The target is an HTH luxR-type domain-containing protein from an unclassified Mesorhizobium.

Target sequence, possibly one domain of the protein: MLFAQSTIFGANGCGAETMERPPIEEIPNLSTRERECILWTARGKSSWEMGKILNISENTVNFHMKNVMRKLGAGSRTVAAIKAVSFGILELEEVVTATELSSGDD

Starting antibody Fv, numbered sequentially along each chain: VH: QVQLQQSGPELEKPGASVKISCKASGYNFIYGSYNWVKQSHGKSLEWIGLIEAQDDDTSYNQKFRGKATLTVDKSSSTAYMDLLSLTSEDSAVYFCARSLTPSDHMRYWGSGTPVTVSS VL: DIELTQSPAIMSASPGEKVTMTCSASSSVFLIHWYQQKSGTSPKRWIYDTSNLASGVPGRFSGSGSGNSYSLTISSVEAEDDATYYCQQSHLGIVTFGSGTKVEIK

Predicted starting complex, target first:
């Protein structure tokens, strides 16, 4: 008799997400549109703003973001952006803007 | 830090072809869009096209279709531009520039490759 | 393709003057980027995403605008600002540059 169901916890209900960078061949292959959407998401743009930047509909942006989240195993856009940086798909310096730092009351 | 090292000056005759290289370092090559930009002496910047290193997808300025061909070699982290059927109008400095995606600004620039076509 | 028209083509200024140059798009765009190029050198990223100063760019520079009309302003020019400034847009991965504004400092 086996009770492997309670031990099939890979990612199952224990939230065992790690911050380790996977080998490059294990990083999901994002399309160009998916990379564009995750970049602008990481920079804090809304789906409407991304639609204007990319000249696509807001619904098309949302479609790409659903795919990015699925491919990166992310439950939110914020987690997807963090994983994209963590995996080396995006560089932190390309996400954090000097305007956000310089727009504070110095 | 990302650096883009371009091949040296070219002197060619009309009708020849030339291949210019742009070697990237300090970043993962495949997560970049490699743009090529022409500047004739004393003139403005003209965008030629770009290539996505991850999937070899290209976009060209219609003016340069048939004139320029963009390729990448992932194993050497190098982007290439071939210019075909050279004329004196092709005499210019050619820059490579890297953006993270096609919709982004060009953060990193090579120093340029002068091409001179003498008739 | 979206045409970017820069005005003026050439301007002269004395140290300490405020200068403003414009970049007009033939169709509405969402973001404009600016590059500084000194004679004999490659362009440098100067202002990106309309208003963000690149690292090392003096605070006397600013960018603004929306839709069809964008500007770069230097609040008090200095000798090292002698250069040509180009605007650029990347709508749908088709890039165009403006014709440039050459700033000559006397």
């Amino acid at each position: 008799m086996l009770f492997a169901q309670s031990t099939i916890f890979g990612a199952n209900g224990c939230g065992a997400e790690t911050m380790e960078r996977p080998p490059i061949e294990e990083i999901p292959n994002l399309s160009t549109r998916e990379r564009e959407c995750i970049l602008w998401t990481a920079r804090g743009k809304s789906s409407w703003e991304m639609g204007k930047i990319l000249n696509i509909s807001e619904n098309t942006v949302n479609f790409h973001m659903k795919n990015v989240m699925r491919k990166l195993g992310a439950g939110s856009r914020t987690v997807a952006a963090i994983k994209a940086v963590s995996f080396g798909i995006l560089e932190l310096e390309e996400v954090v803007t000097a305007t956000e730092l310089s727009s504070g009351d110095d | 830090q990302v650096q883009l090292q371009q091949s040296g000056p070219e002197l060619e005759k009309p009708g020849a072809s030339v291949k210019i290289s742009c070697k990237a370092s300090g970043y993962n090559f495949i997560y970049g869009s490699y743009n090529w930009v022409k500047q004739s002496h004393g003139k403005s910047l003209e965008w030629i096209g770009l290539i996505e290193a991850q999937d070899d997808d290209t976009s060209y300025n219609q003016k340069f279709r048939g004139k320029a061909t963009l390729t990448v070699d992932k194993s050497s982290s190098t982007a290439y531009m071939d210019l075909l059927s050279l004329t004196s109008e092709d005499s210019a400095v050619y820059f490579c520039a890297r953006s993270l995606t096609p919709s982004d600004h060009m953060r990193y620039w090579g120093s340029g490759t002068p091409v001179t076509v003498s008739s | 393709d979206i045409e970017l028209t820069q005005s003026p083509a050439i301007m002269s200024a004395s140290p300490g003057e405020k200068v403003t140059m414009t970049c007009s798009a033939s169709s509405s765009v969402f973001l404009i980027h600016w590059y500084q190029q000194k004679s004999g050198t490659s362009p440098k990223r100067w202002i990106y995403d309309t208003s963000n100063l690149a690292s090392g760019v003096p605070g006397r520079f600013s960018g603004s605008g929306s839709g069809n009309s964008y500007s770069l302003t230097i609040s008090s020019v200095e000798a090292e600002d002698d250069a040509t400034y180009y605007c650029q847009q990347s709508h749908l991965g088709i890039v165009t540059f403006g014709s440039g504004t050459k700033v000559e400092i006397k």

All structures and effects on binding here are a model's predictions, not measured results.

## Candidate 1

According to the structural model, three edits together increase binding: heavy-chain serine 33 to threonine, heavy-chain threonine 101 to valine and light-chain glycine 93 to asparagine. Heavy-chain Val101, in CDR-H3, lies against target Arg35 and Glu36 as threonine did, with a methyl replacing the hydroxyl. The other two positions gain faint contacts, heavy-chain Thr33 with target Arg35 and light-chain Asn93 with target Arg33 and Glu36. This comparison cannot divide the credit, and all three edits carry forward.

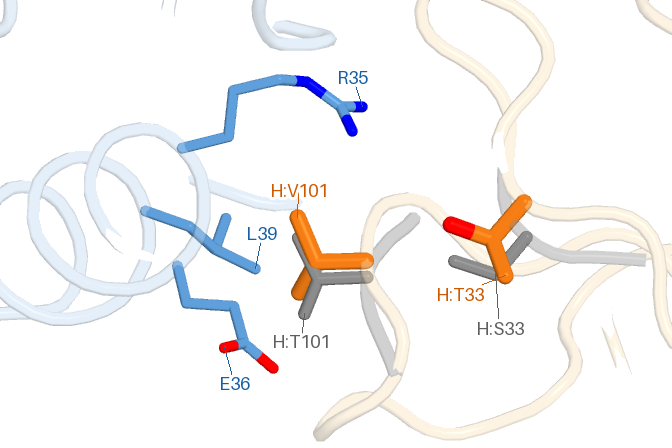
Heavy-chain threonine 101 to valine and serine 33 to threonine near target Arg35, Glu36 and Leu39, with old side chains gray, new ones orange and target residues blue. Here and below, any dashes link polar atoms that lie close in one sampled model; the discussion ignores those that don't recur across predictions.

## Candidate 2

Reverting heavy-chain valine 101 to threonine sends predicted binding downward. Threonine adds a hydrogen bond to target Glu36 and a contact with target Leu39, but neighbouring heavy-chain Pro102 loses touch with that glutamate. The new bond may not repay the cost of taking a hydroxyl out of water. Valine stays, having now shown an advantage by itself in this background.

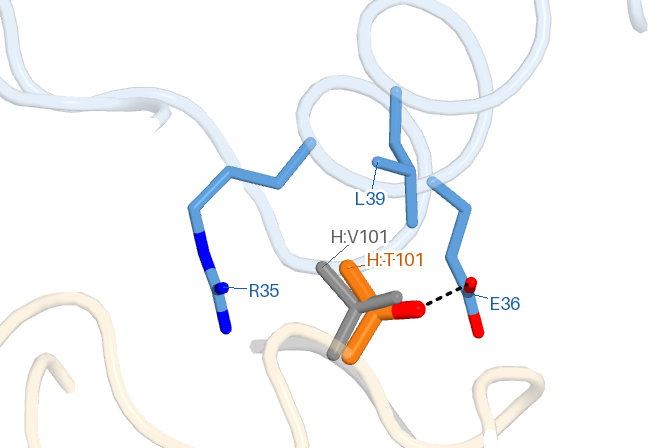
Heavy-chain valine 101 to threonine beside target Arg35, Glu36 and Leu39.

## Candidate 3

Versus the best design so far, heavy-chain threonine 33 to leucine with light-chain leucine 31 to isoleucine is predicted to bind about equally well. Heavy-chain Leu33 still only grazes target Arg35. In CDR-L1, light-chain Ile31 covers target Trp40 and Ile53 just as leucine did, so this hydrophobic patch seems to accept either shape. Neither edit is kept.

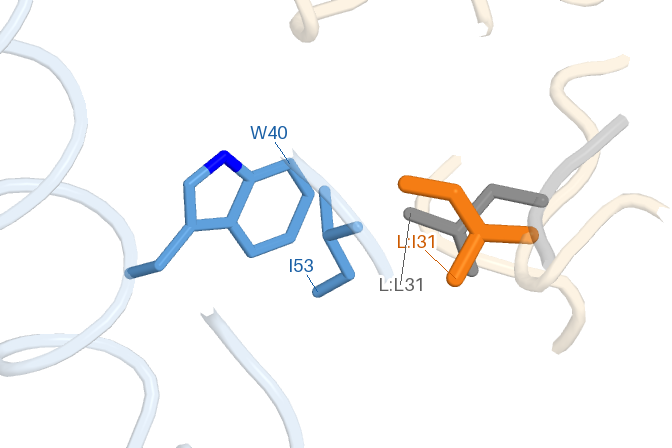
Light-chain leucine 31 to isoleucine beside target Trp40 and Ile53.

## Candidate 4

The edits are heavy-chain leucine 100 to tryptophan, heavy-chain serine 103 to threonine and light-chain leucine 92 to serine. The modelled hold on the target is neither tighter nor looser. Heavy-chain Trp100 keeps the backbone hydrogen bond to target Arg35 and spreads from target Leu39 and Glu94 to Ile89 and Leu90. Heavy-chain Thr103 retains a hydroxyl, and with it the hydrogen bonds to target Glu36 and Trp40. Light-chain Ser92 adds a bond to target Asn55. The extra contacts bring no net gain, and the edits are dropped.

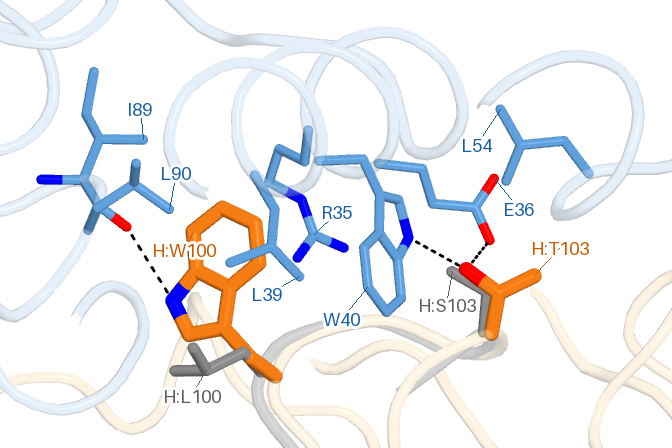
Heavy-chain leucine 100 to tryptophan and serine 103 to threonine among target Arg35, Glu36, Leu39, Trp40, Leu54, Ile89 and Leu90.

## Candidate 5

Within the heavy chain, glycine 32 to alanine and aspartate 56 to glycine increase predicted affinity. Ala32, in CDR-H1, now brushes target Arg35, while position 56, in CDR-H2, makes no lasting contact in either form. These contacts explain little. Alanine may stiffen its loop, or losing a negative charge may help against an acidic target. Both edits carry forward.

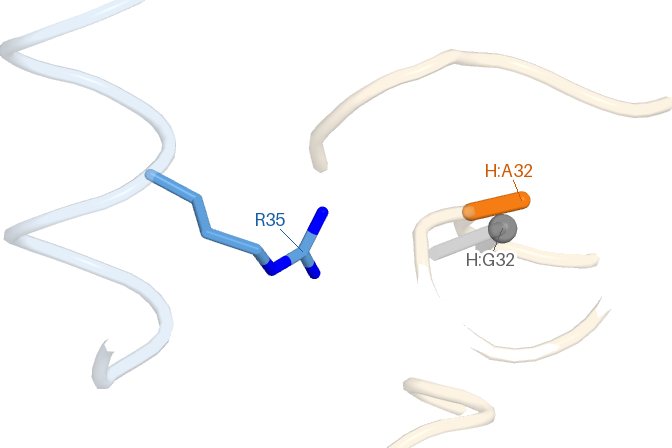
Heavy-chain glycine 32 to alanine near target Arg35.

## Candidate 6

In the model, heavy-chain serine 103 to methionine, light-chain phenylalanine 30 to glutamine and light-chain serine 55 to asparagine greatly decrease binding. Heavy-chain Met103 has no hydroxyl, and the bonds to target Glu36 and Trp40 disappear. Light-chain Gln30 keeps target Lys52 and Ile53 but loses Trp48 and Glu49, which the aromatic ring covered. Light-chain Asn55 gives up a hydrogen bond to the backbone of target Asp105. Any of these losses could matter, and the set is discarded.

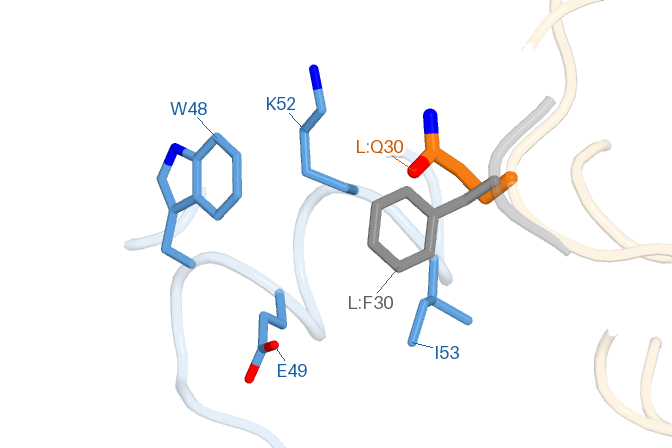
Light-chain phenylalanine 30 to glutamine beside target Trp48, Glu49, Lys52 and Ile53.

## Candidate 7

With heavy-chain arginine 98 to histidine, predicted binding goes down. The shorter, mostly neutral histidine loses the salt bridge to target Glu94. Heavy-chain Arg107 takes up that bridge but leaves target Glu93, and heavy-chain Leu100 slips off target Leu90. The cost may come from this wider rearrangement of CDR-H3. Arginine stays.

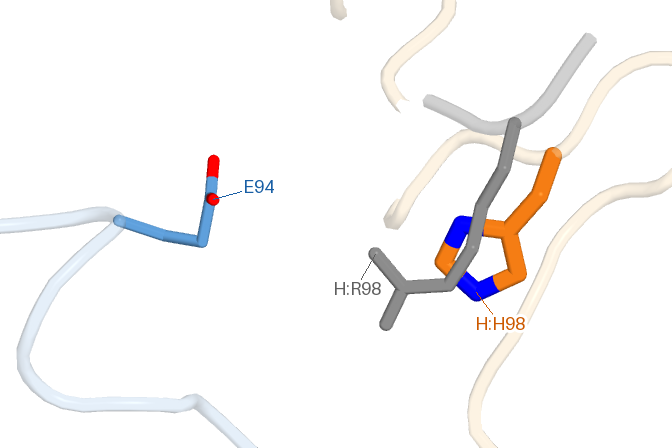
Heavy-chain arginine 98 to histidine near target Glu94.

## Candidate 8

Against the best design so far, heavy-chain serine 103 to histidine with light-chain serine 55 to tyrosine is expected to bind far worse. Heavy-chain His103 makes none of serine's bonds to target Glu36 and Trp40, perhaps because its ring does not fit. Light-chain Tyr55, in CDR-L2, trades the bond to target Asp105 for contact with target Ser102. The same two positions change in candidate 6, so their effects remain entangled. Neither edit is kept.

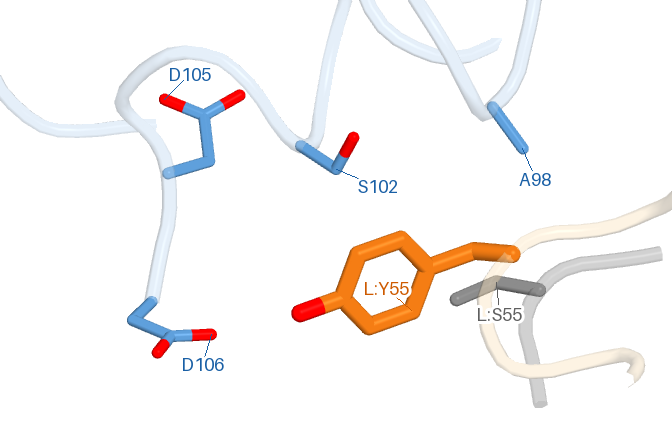
Light-chain serine 55 to tyrosine near target Ala98, Ser102, Asp105 and Asp106.

## Candidate 9

The edits are heavy-chain proline 102 to serine and light-chain serine 55 to proline. The predicted hold is much looser. Heavy-chain Ser102 hydrogen-bonds to target Glu36 but gives up the proline ring's fit against target Thr32 and Glu36, and probably some loop rigidity. Light-chain Pro55 loses the bond to target Asp105 and gains nothing. Either edit could be responsible, and both are dropped.

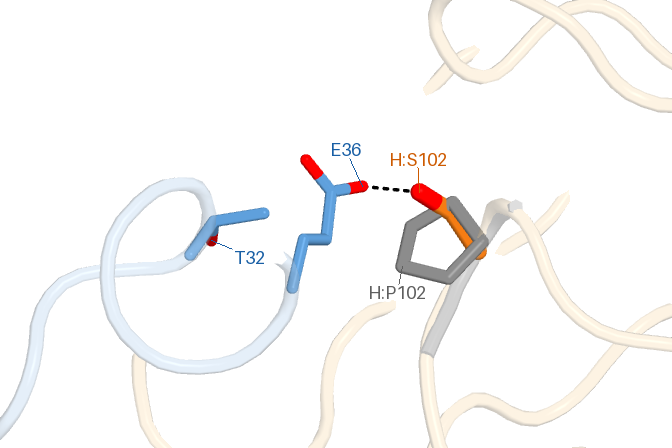
Heavy-chain proline 102 to serine beside target Thr32 and Glu36.

## Candidate 10

Within the heavy chain, tyrosine 31 to isoleucine and aspartate 104 to leucine sharply decrease computed affinity. Ile31 keeps target Ile89 but exchanges target Gly88 for Ile27 and Arg35. Heavy-chain Leu104 touches more of the target, including Trp40 and Glu94, yet cannot form aspartate's salt bridge with target Arg43. Heavy-chain Arg98 also loses its bridge. Broken charge pairing is a plausible cause, though the tyrosine edit may share the blame. Both are discarded.

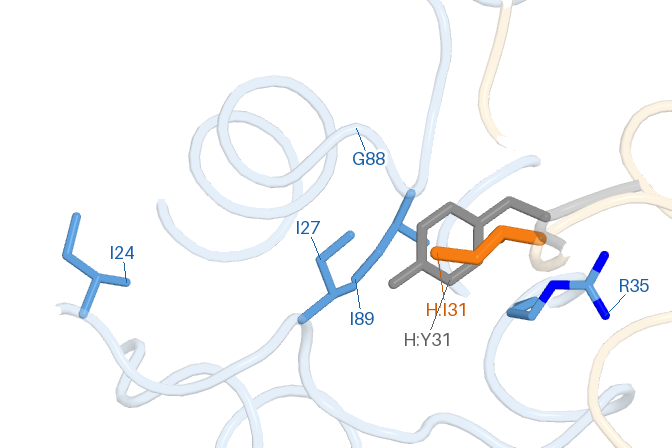
Heavy-chain tyrosine 31 to isoleucine among target Ile24, Ile27, Arg35, Gly88 and Ile89.

## Candidate 11

According to the model, heavy-chain leucine 100 to tyrosine with proline 102 to asparagine greatly decreases binding. The model cannot place this variant reliably, so its contacts are unknown. The original leucine meets target Leu39, Leu90 and Glu94, and the proline meets target Thr32 and Glu36. Tryptophan is accommodated at heavy-chain position 100 in candidate 4, so bulk alone is an unlikely explanation. Added polarity or the missing proline may matter more. Neither edit is kept.

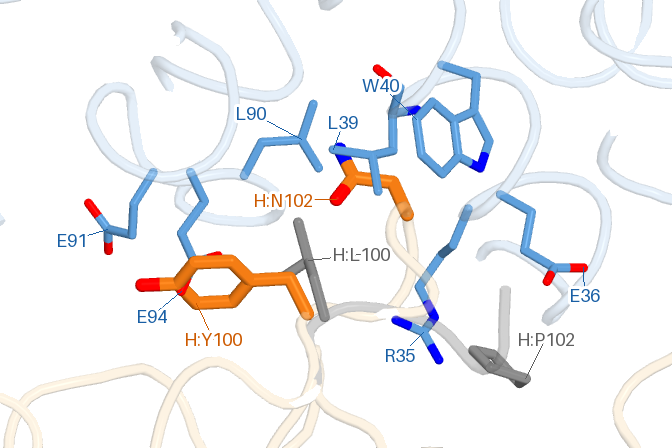
Heavy-chain leucine 100 to tyrosine and proline 102 to asparagine, laid onto the earlier design's pose near target Arg35, Glu36, Leu39, Leu90 and Glu94.

## Candidate 12

With light-chain asparagine 52 to histidine, predicted binding stays about level. Both side chains rest against target Thr97, suggesting that this CDR-L2 contact needs no particular hydrogen bond. Heavy-chain Arg107 gains a salt bridge to target Glu94 without evident benefit. Asparagine stays.

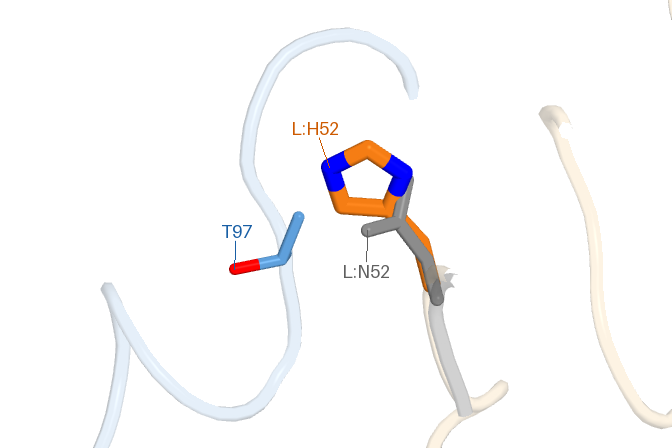
Light-chain asparagine 52 to histidine beside target Thr97.

## Candidate 13

Compared with the best design so far, light-chain leucine 53 to glutamine is predicted to bind about as well. Either residue only skims target Ala98, so polarity probably matters little at this edge of the interface. Leucine stays.

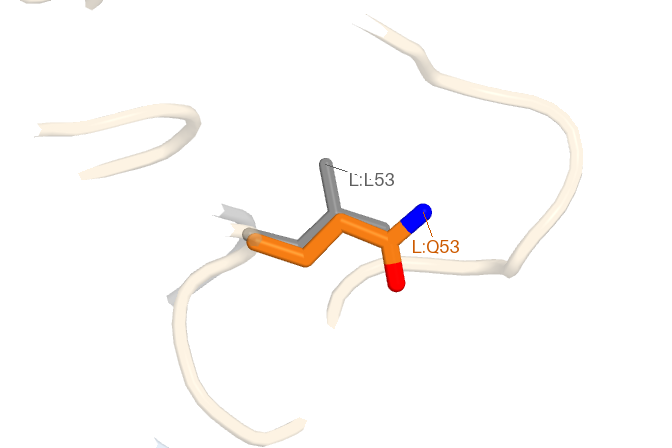
Light-chain leucine 53 to glutamine, with no target residue close enough to be drawn.

## Candidate 14

The edit is heavy-chain tyrosine 27 to serine, and the modelled hold is essentially unchanged. Most of the contact with target Glu91 goes with the ring, which therefore seems dispensable. The salt bridge to target Glu94 passes from heavy-chain Arg98 to Arg107, suggesting that this handover alone does not explain candidate 7. The edit is not kept.

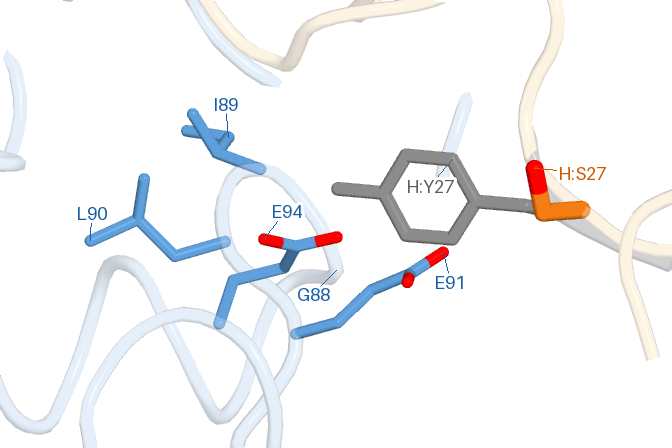
Heavy-chain tyrosine 27 to serine near target Leu90, Glu91 and Glu94.

## Candidate 15

Heavy-chain threonine 33 to valine, heavy-chain valine 101 to threonine and light-chain histidine 91 to arginine together leave predicted affinity about the same. Heavy-chain Val33 lightly touches target Arg35. Heavy-chain Thr101 again bonds to target Glu36 while heavy-chain Pro102 loses that contact. Light-chain Arg91 adds hydrogen bonds to target Asn55 and the backbone of target Lys52. These may offset the threonine's earlier cost, although the background has also changed. None carries forward.

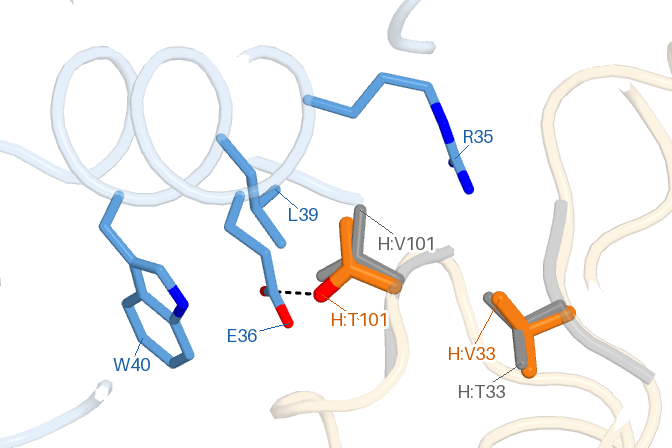
Heavy-chain valine 101 to threonine and threonine 33 to valine near target Arg35, Glu36, Leu39 and Trp40.

## Candidate 16

The structural model has light-chain serine 90 to valine increasing binding. Serine has no lasting contact, and valine only just reaches target Asn55. However, its CDR-L3 neighbours gain hydrogen bonds to that asparagine, from light-chain His91 and the backbone of Leu92. Heavy-chain Arg107 also bridges to target Glu94. The branched valine may work indirectly, settling its loop into a better shape. It carries forward.

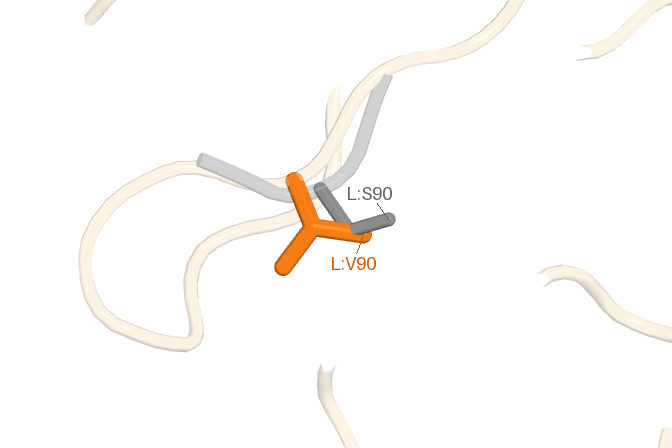
Light-chain serine 90 to valine, with no target residue near enough to be drawn.

## Candidate 17

With heavy-chain serine 103 to lysine and light-chain aspartate 49 to serine, predicted binding falls steeply. Heavy-chain Lys103 reaches to target Leu54 and Asn55, abandoning serine's bonds to target Glu36 and Trp40. Light-chain Ser49 loses aspartate's salt bridge with target Arg43 and most of its contact with target Trp40. Both losses plausibly contribute, and both edits are dropped.

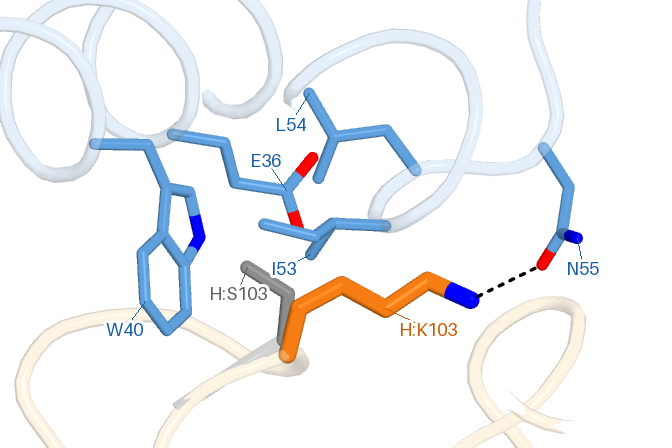
Heavy-chain serine 103 to lysine among target Glu36, Trp40, Ile53, Leu54 and Asn55.

## Candidate 18

Versus the best design so far, heavy-chain glutamate 52 to aspartate, heavy-chain serine 103 to lysine and light-chain phenylalanine 30 to tyrosine are predicted to bind far worse. Heavy-chain Asp52 preserves the salt bridge with target Arg35. Heavy-chain Lys103 again loses serine's hydrogen bonds, and here sits near the like charge of target Arg33. Light-chain Tyr30 loses target Trp48 and Glu49 despite keeping a ring. Lysine is the common suspect with candidate 17, though never tested alone. The set is discarded.

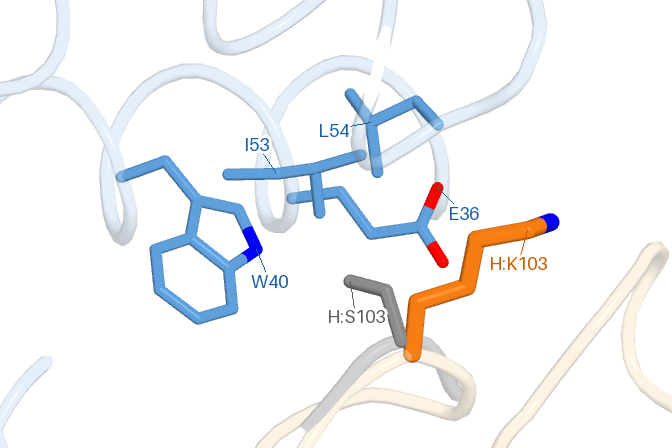
Heavy-chain serine 103 to lysine near target Glu36, Trp40, Ile53 and Leu54.

## The best design and what the predictions favor

Candidate 16 is the best overall: VH: QVQLQQSGPELEKPGASVKISCKASGYNFIYATYNWVKQSHGKSLEWIGLIEAQDGDTSYNQKFRGKATLTVDKSSSTAYMDLLSLTSEDSAVYFCARSLVPSDHMRYWGSGTPVTVSS VL: DIELTQSPAIMSASPGEKVTMTCSASSSVFLIHWYQQKSGTSPKRWIYDTSNLASGVPGRFSGSGSGNSYSLTISSVEAEDDATYYCQQVHLNIVTFGSGTKVEIK

It carries heavy-chain Ala32, Thr33, Gly56 and Val101 with light-chain Val90 and Asn93. It is predicted to bind far better than the starting design, with a confidently modelled interface.

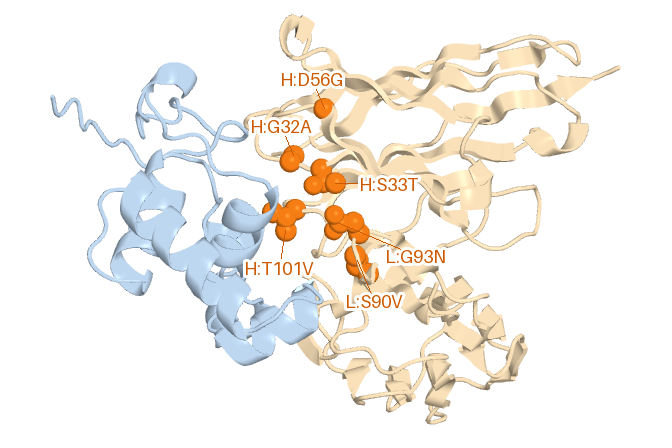
The final complex, with the target pale blue, the binder pale orange and side chains that differ from the start as orange spheres.

The predictions favor a close fit of CDR-H3 against the target helix bearing Arg35, Glu36, Leu39, Trp40 and Arg43. In the heavy chain, that means a hydrophobic residue at 100, valine at 101, proline at 102 and a small hydroxyl side chain at 103. Every candidate with methionine, histidine or lysine at 103 fares far worse, as does every one replacing heavy-chain Pro102 or light-chain Ser55, though always alongside other edits.

Around this core, the models favor complementary charges: heavy-chain Glu52 for target Arg35, heavy-chain Asp104 and light-chain Asp49 for target Arg43, and heavy-chain Arg98 and Arg107 for target Glu94. In the light chain, they favor Phe30 across target Trp48 to Ile53, an aliphatic residue at 31 against target Trp40, and Val90 supporting the loop at target Asn55.

Heavy-chain position 27 and light-chain positions 52 and 53 tolerate the substitutions tried. Predicted gains come from small edits that preserve the core, so avoid trading its hydrogen bonds or salt bridges for larger side chains and extra contacts.